A binder for this site on Candida small ribosomal subunit protein bS6m faces a mixed chemical problem. A helix lies beside a set of strands, and nonpolar side chains sit among charged groups and backbone atoms that give up water when covered.

The target sequence is MYYELFAIARITDPLNTAKEATKIASTVGKLILNNRGIIRDITSLGAKPLPQIISKEQERHFQGYHFIIGFDSSPNVQTQLLRTLRRDPRILRSSIMKHDLTHNLNPGTTIEQALRATK

The starting design, a 69-residue minibinder, is MEEEEEEEELEEFEELVEEFFEAAKENRGDLIYSVKRFAIQLAYLKFGEENAEKYVKVIYETFERYMNQ

This is the structural model for those sequences.
Amino acid sequence: MYYELFAIARITDPLNTAKEATKIASTVGKLILNNRGIIRDITSLGAKPLPQIISKEQERHFQGYHFIIGFDSSPNVQTQLLRTLRRDPRILRSSIMKHDLTHNLNPGTTIEQALRATK
Amino acid sequence: MEEEEEEEELEEFEELVEEFFEAAKENRGDLIYSVKRFAIQLAYLKFGEENAEKYVKVIYETFERYMNQ
Repeated sequence: MYYELFAIARITDPLNTAKEATKIASTVGKLILNNRGIIRDITSLGAKPLPQIISKEQERHFQGYHFIIGFDSSPNVQTQLLRTLRRDPRILRSSIMKHDLTHNLNPGTTIEQALRATK
Repeated sequence: MEEEEEEEELEEFEELVEEFFEAAKENRGDLIYSVKRFAIQLAYLKFGEENAEKYVKVIYETFERYMNQ
């Protein structure tokens, strides 16, 4: 299964905004590789204002480092990863979305699924 | 002085890269190329494209060691 992790990391050093994101990416990589996963890509979106103020670890955060990691794993590994990330104090927000590349080779594309959901 | 800090960063990065290759070796040898790509992307994220070249060199050297096992 192909998944995309979207994460927003704390910015603890304004001169090195990727500091925590780098540590998180390393941890994610080890977990995926140790569980027979494949890492496809890291997309860095950079330090950005948050859409809403996030309170975490008794602090208010107005910005965070946004990044995406594409990976392949079993559903169990994906669930384990998300659970681990949600307990990590360095992460302001995390979500994992399934990306069905195999479905694009069959009837029923993502666009068609989105159109069906509009009703 | 700065050279000593740079050597420490290189050694720490090499250890991290070795952890990635060990994890892949334990699972499937065909993952070695994806580990190399991941490590390069991580080096660019951590050090920036302008400063990553020497860390990328460490990645290639480590990759060669694992390909020769």

All structures and binding effects here are computed, not measured, and may be mistaken. Each step is compared with the baseline, the best design so far.

Binder F20, in helix 1, rests against target S26, K30 and L33. Is F20L predicted to improve binding, or is it a liability? Neither; it is neutral, and the baseline stays. Leucine loses S26 but keeps K30 and L33, while binder L42 gains target A25. A smaller nonpolar group apparently suffices.

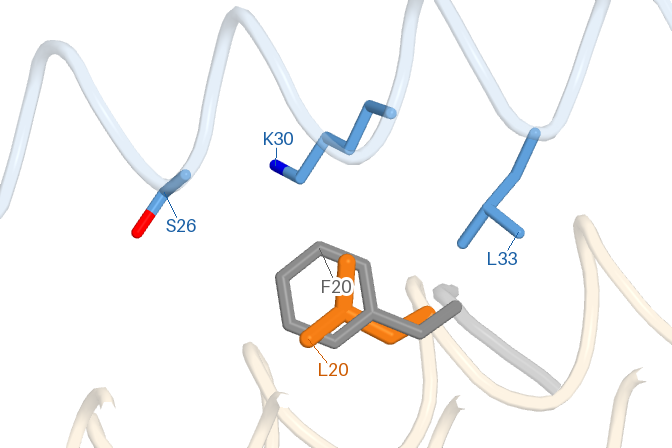
F20L beside target S26, K30 and L33, with the old side chain gray, the new one orange and target residues blue. Dashes in these pictures mark polar contacts in a single prediction; only those that persist from model to model count as bonds in the text.

Binder K46, in helix 2, lies against target T22. What does K46Y do to predicted affinity? It lowers it. No reliable bound arrangement emerges, but a rigid ring may be a poor substitute for flexible, charged lysine.

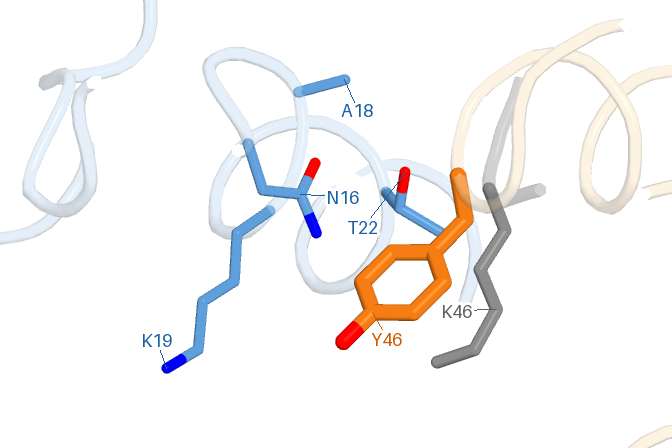
K46Y with target N16, A18, K19 and T22.

Binder loop residue N27 hydrogen-bonds to the backbone of target L33 and touches target R36. Would N27G be expected to raise or lower binding? Neither, most likely, and it is not kept. Glycine bonds to R36 through its backbone, perhaps compensating for the missing amide. Binder F38 gains target L33, while binder L16 loses target S26.

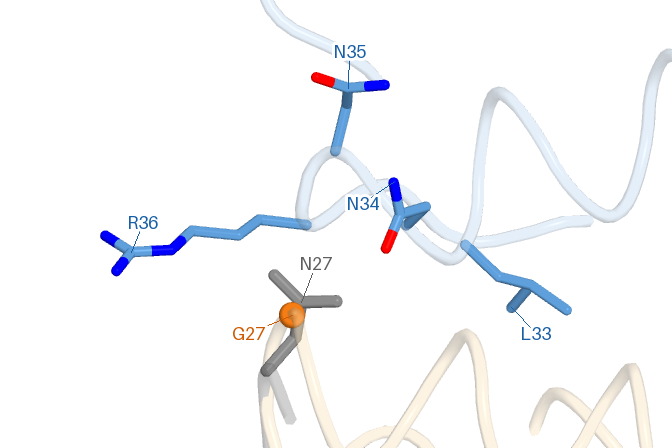
N27G with target L33, N34, N35 and R36.

Binder L45, in helix 2, contacts target A18 and Y65. Does L45Y damage the interface? Yes, predicted binding suffers greatly. The binder's placement becomes uncertain, possibly because a broad ring with a hydroxyl fits poorly between the target's helix and strand.

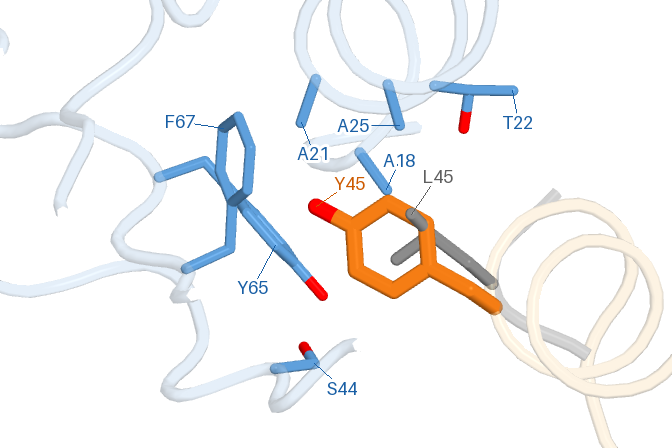
L45Y laid onto the earlier design's pose, near target A18, A21, T22, Y65 and F67.

Binder F20 meets target S26, K30 and L33, and loop residue R28 grazes target I38. Binder R37 bonds to the target's R40 backbone and pairs with its D41, while binder L45 meets target A18 and Y65. Do F20Y, R28A, R37Q and L45A together tighten or loosen the modelled complex? They loosen it greatly, leaving no dependable pose. Losing a salt bridge and nonpolar bulk could both matter, but no mutation can be singled out.

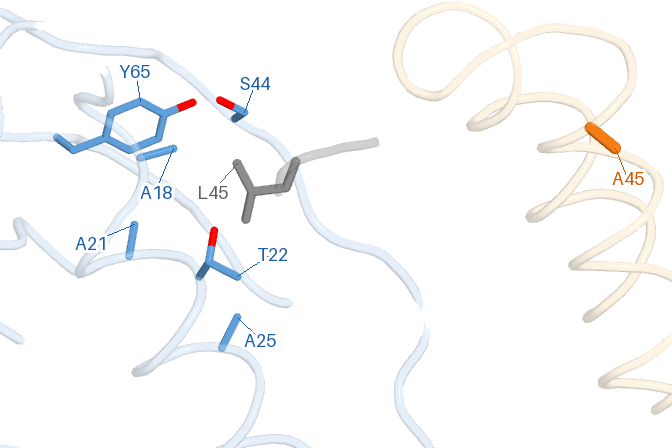
L45A laid onto the earlier design's pose, near target A18, A21, T22 and Y65.

Binder K46 touches target T22. What would you expect K46S to do to binding? Probably weaken it. The model cannot place this variant securely. Since both serine and tyrosine fall short, lysine's flexible reach or its charge may be what counts.

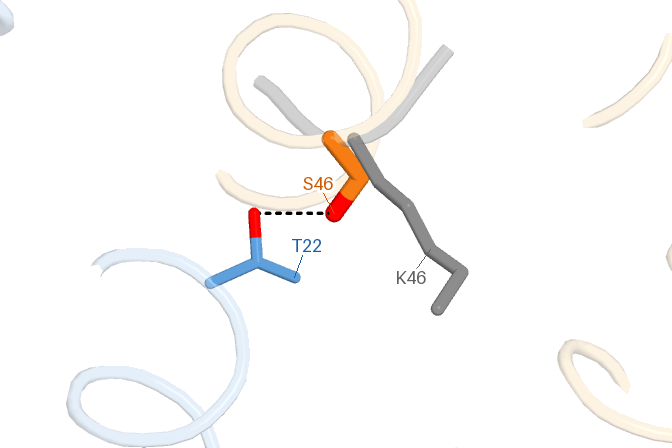
K46S with target T22.

Binder E19, in helix 1, forms a salt bridge with target K30. Is E19Q a predicted improvement or a liability? Neither, so E19 stays. Glutamine lies against K30 and hydrogen-bonds to it, which suggests that a neutral polar partner serves about as well.

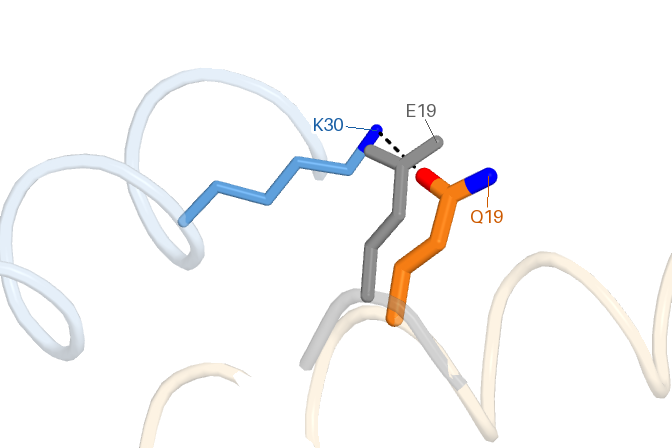
E19Q with target K30.

Binder F20 covers target S26, K30 and L33. In binder helix 2, V35 meets target L33, F38 meets target G29, I39 and I42, and K46 meets target T22. What do F20N, V35D, F38Y and K46S do to computed affinity? They lower it sharply, and no trustworthy pose remains. K46S is already unfavorable alone, and setting polar groups against nonpolar surface plausibly adds to the cost.

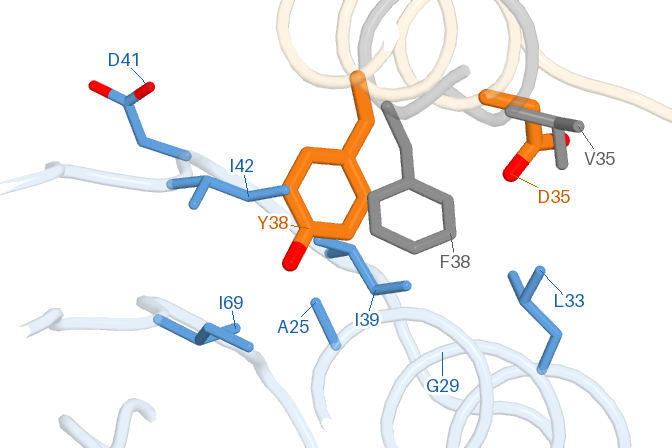
F38Y and V35D laid onto the earlier design's pose, near target G29, L33, I39 and I42.

Binder loop residue E26 has no lasting contact with the target. Would E26D be expected to raise or lower binding? Raise it, most likely, and it enters the baseline. Aspartate makes no steady contact either, but binder N27 gains a hydrogen bond to target R36. The shorter side chain may act by adjusting the loop.

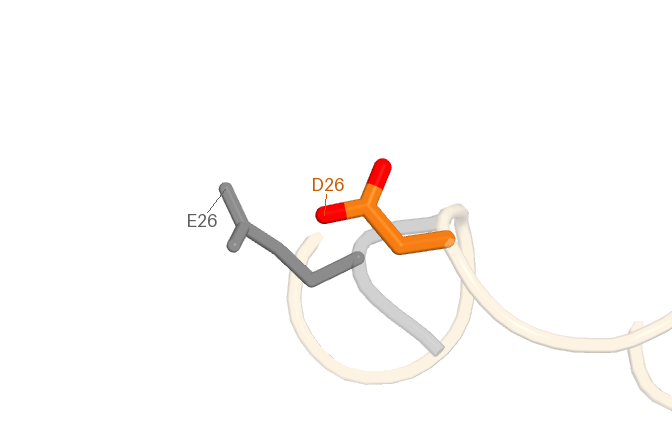
E26D, with no target residue close enough to draw.

Binder L31, in helix 2, leans on target I38. Does L31V damage the interface? No, it is predicted to benefit binding and is carried forward. Valine still meets I38, although packing is lost between binder E19 and target K30, and between binder N27 and target R36. These contacts do not explain the gain.

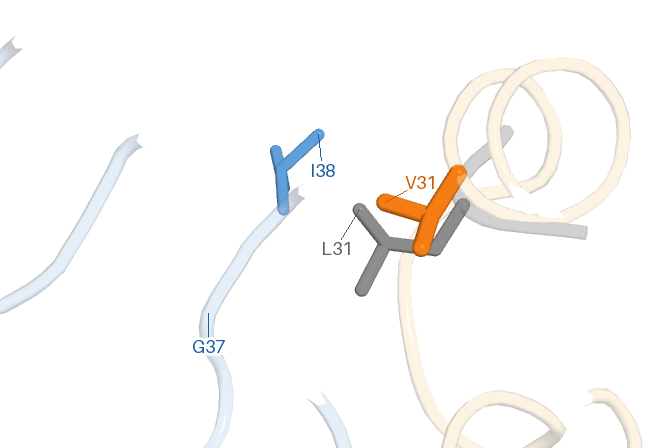
L31V with target G37 and I38.

Binder N27 hydrogen-bonds to target R36, and binder L45 touches target A18 and Y65. The binder's R28, in the loop, and Y60, in helix 3, have no steady target partners. Do N27G, R28S, L45M and Y60R tighten or loosen the modelled complex? They tighten it, and all four join the baseline. M45 reaches target A21, T22, Y65 and F67, while G27, S28 and R60 make no stable contact. Flexible, unbranched methionine may fit between helix and strand better than leucine or tyrosine, but its contribution is not isolated.

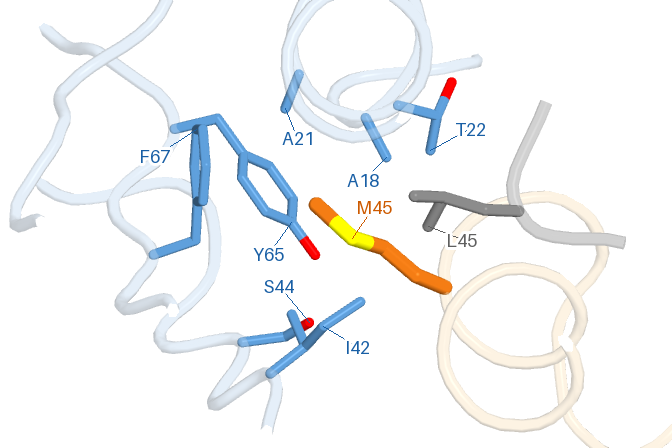
L45M with target A18, A21, T22, Y65 and F67.

Binder D30, in helix 2, holds no steady target contact. What would you expect D30E to do to binding? Probably nothing, so D30 remains. Glutamate carries the same charge farther out and still finds no lasting partner.

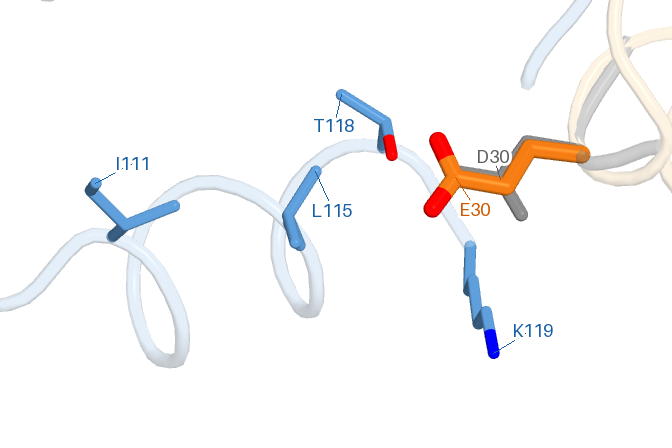
D30E with target I111, L115, T118 and K119.

Binder F38 sits against target G29, I39 and I42. Is F38E predicted to improve binding, or is it a liability? It is a severe liability, with no reliable pose. Glycine and isoleucine offer no countercharge, so burying a carboxylate here is probably costly.

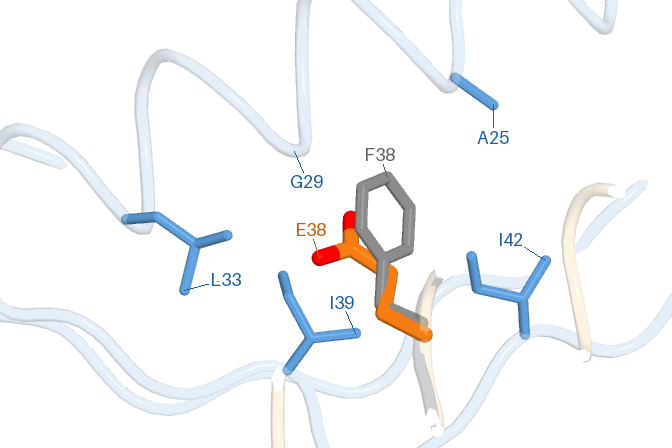
F38E with target A25, G29, L33, I39 and I42.

Binder L16, in helix 1, touches target S26. In binder helix 2, Y33 and K36 lack steady contacts, while Q41 lies against target D41 and I42, hydrogen-bonding to D41 and the I42 backbone. What do L16E, Y33Q, K36V and Q41W do to predicted affinity? They lower it greatly, and the binder shifts. E16 hydrogen-bonds to S26, Q33 stays unengaged, V36 meets target I111, and W41 keeps only the packing against I42. Binder S34 gains a bond to the target's I39 backbone and binder F38 gains target A25, but binder F20 and M45 lose target L33 and F67, respectively. Losing glutamine's hydrogen bonds is one plausible cause among several.

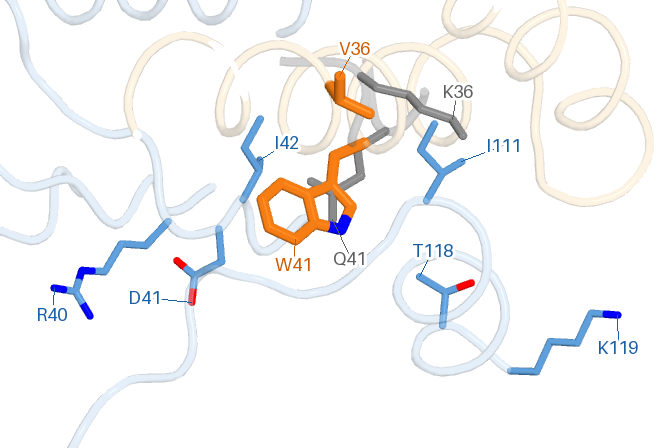
Q41W and K36V with target R40, D41, I42 and I111.

The ring of binder F38 spans target G29, I39 and I42. Would F38L be expected to raise or lower binding? Lower it, most likely. Leucine keeps G29 and I39 but misses I42, suggesting that it underfills the space. Nearby, binder A24 replaces A23 against target L33, and binder D30 takes over target I38 as binder V31 moves to target R36.

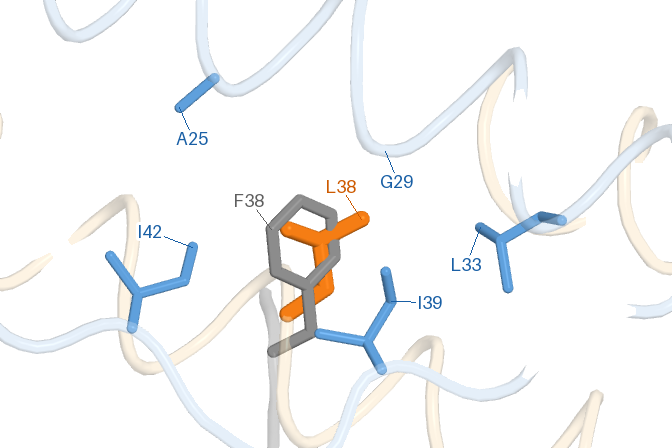
F38L with target A25, G29, L33, I39 and I42.

With binder F38 again on target G29, I39 and I42, does F38W damage the interface? Yes, predicted binding suffers greatly. Tryptophan keeps those partners, and the only loss is between binder A23 and target N34, so the contacts hardly explain the drop. The larger ring may fit only with strain.

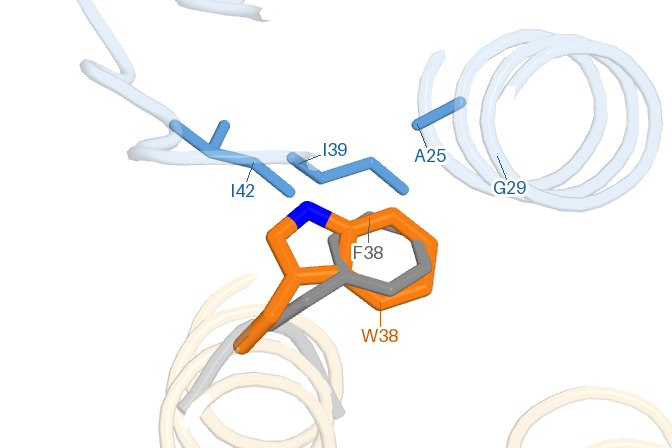
F38W with target A25, G29, I39 and I42.

Binder Q41 touches target D41 and I42, hydrogen-bonding to the former and to the latter's backbone. Does Q41K tighten or loosen the modelled complex? Neither, and Q41 stays. Lysine forms a salt bridge with D41 and still touches I42, while binder M45 gains target S44. The charge pair may offset the lost hydrogen bonds.

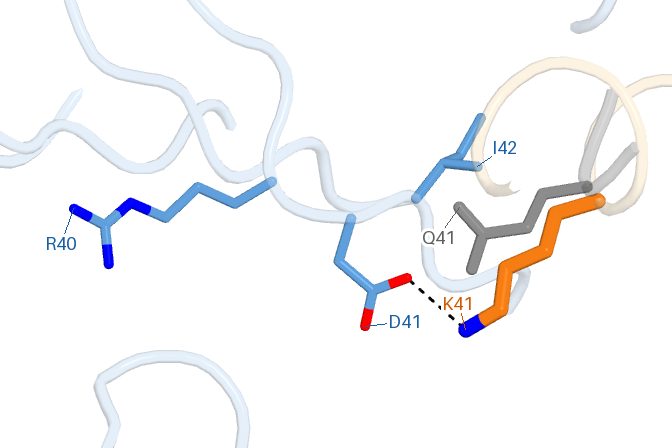
Q41K with target R40, D41 and I42.

Binder E2, in the loop at the N-terminus, has no steady target partner. What would you expect E2S to do to binding? Probably strengthen it, and it joins the baseline. Serine has no steady partner either, so the contacts leave this predicted gain unexplained.

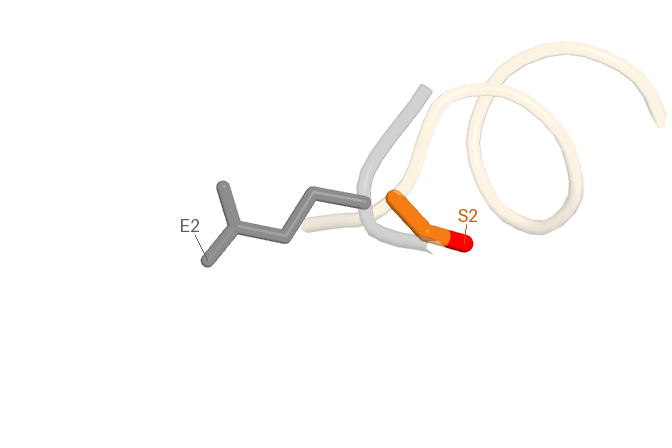
E2S, with no target residue close enough to draw.

Binder V35 rests on target L33. Is V35G predicted to improve binding, or is it a liability? It is a liability. Glycine only brushes L33, although binder A24 and V31 now reach that residue and V31 also meets target R36. Lost nonpolar bulk and glycine's tendency to destabilize helices could both contribute.

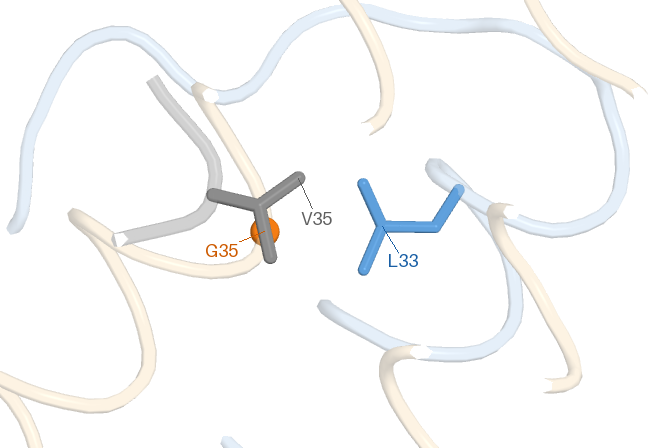
V35G with target L33.

The best design overall carries E2S, E26D, N27G, R28S, L31V, L45M and Y60R. It is predicted to bind far better than the start, with a confidently modelled interface.

Its sequence is MSEEEEEEELEEFEELVEEFFEAAKDGSGDVIYSVKRFAIQLAYMKFGEENAEKYVKVIRETFERYMNQ

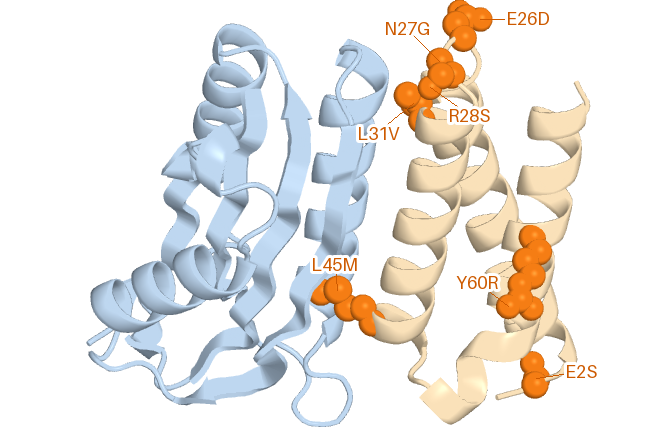
The final complex, with the target pale blue, the binder pale orange and side chains that differ from the start as orange spheres.

The predictions favor a closely fitted nonpolar face on binder helix 2. Position 38 prefers phenylalanine against target G29, I39 and I42, with leucine worse and tryptophan or glutamate far worse. Valine suits position 35 against target L33 and position 31 against target I38. Methionine at 45, adopted alongside other mutations, reaches target A21, T22, Y65 and F67, while binder L42 and K46 cover target T22. On binder helix 1, L16 and A23 lie along the target helix, and position 20 accepts phenylalanine or leucine.

Around this face, the favored designs keep complementary polar groups: glutamate or glutamine at 19 for target K30, and glutamine or lysine at 41 for target D41. Binder R37, never changed alone, also pairs with D41 and bonds to the target's R40 backbone. The predictions argue against acidic groups in the nonpolar center, glycine at 35, tyrosine at 45, and tyrosine or serine at 46. They also favor serine at 2 and aspartate at 26, though neither binder residue steadily touches the target.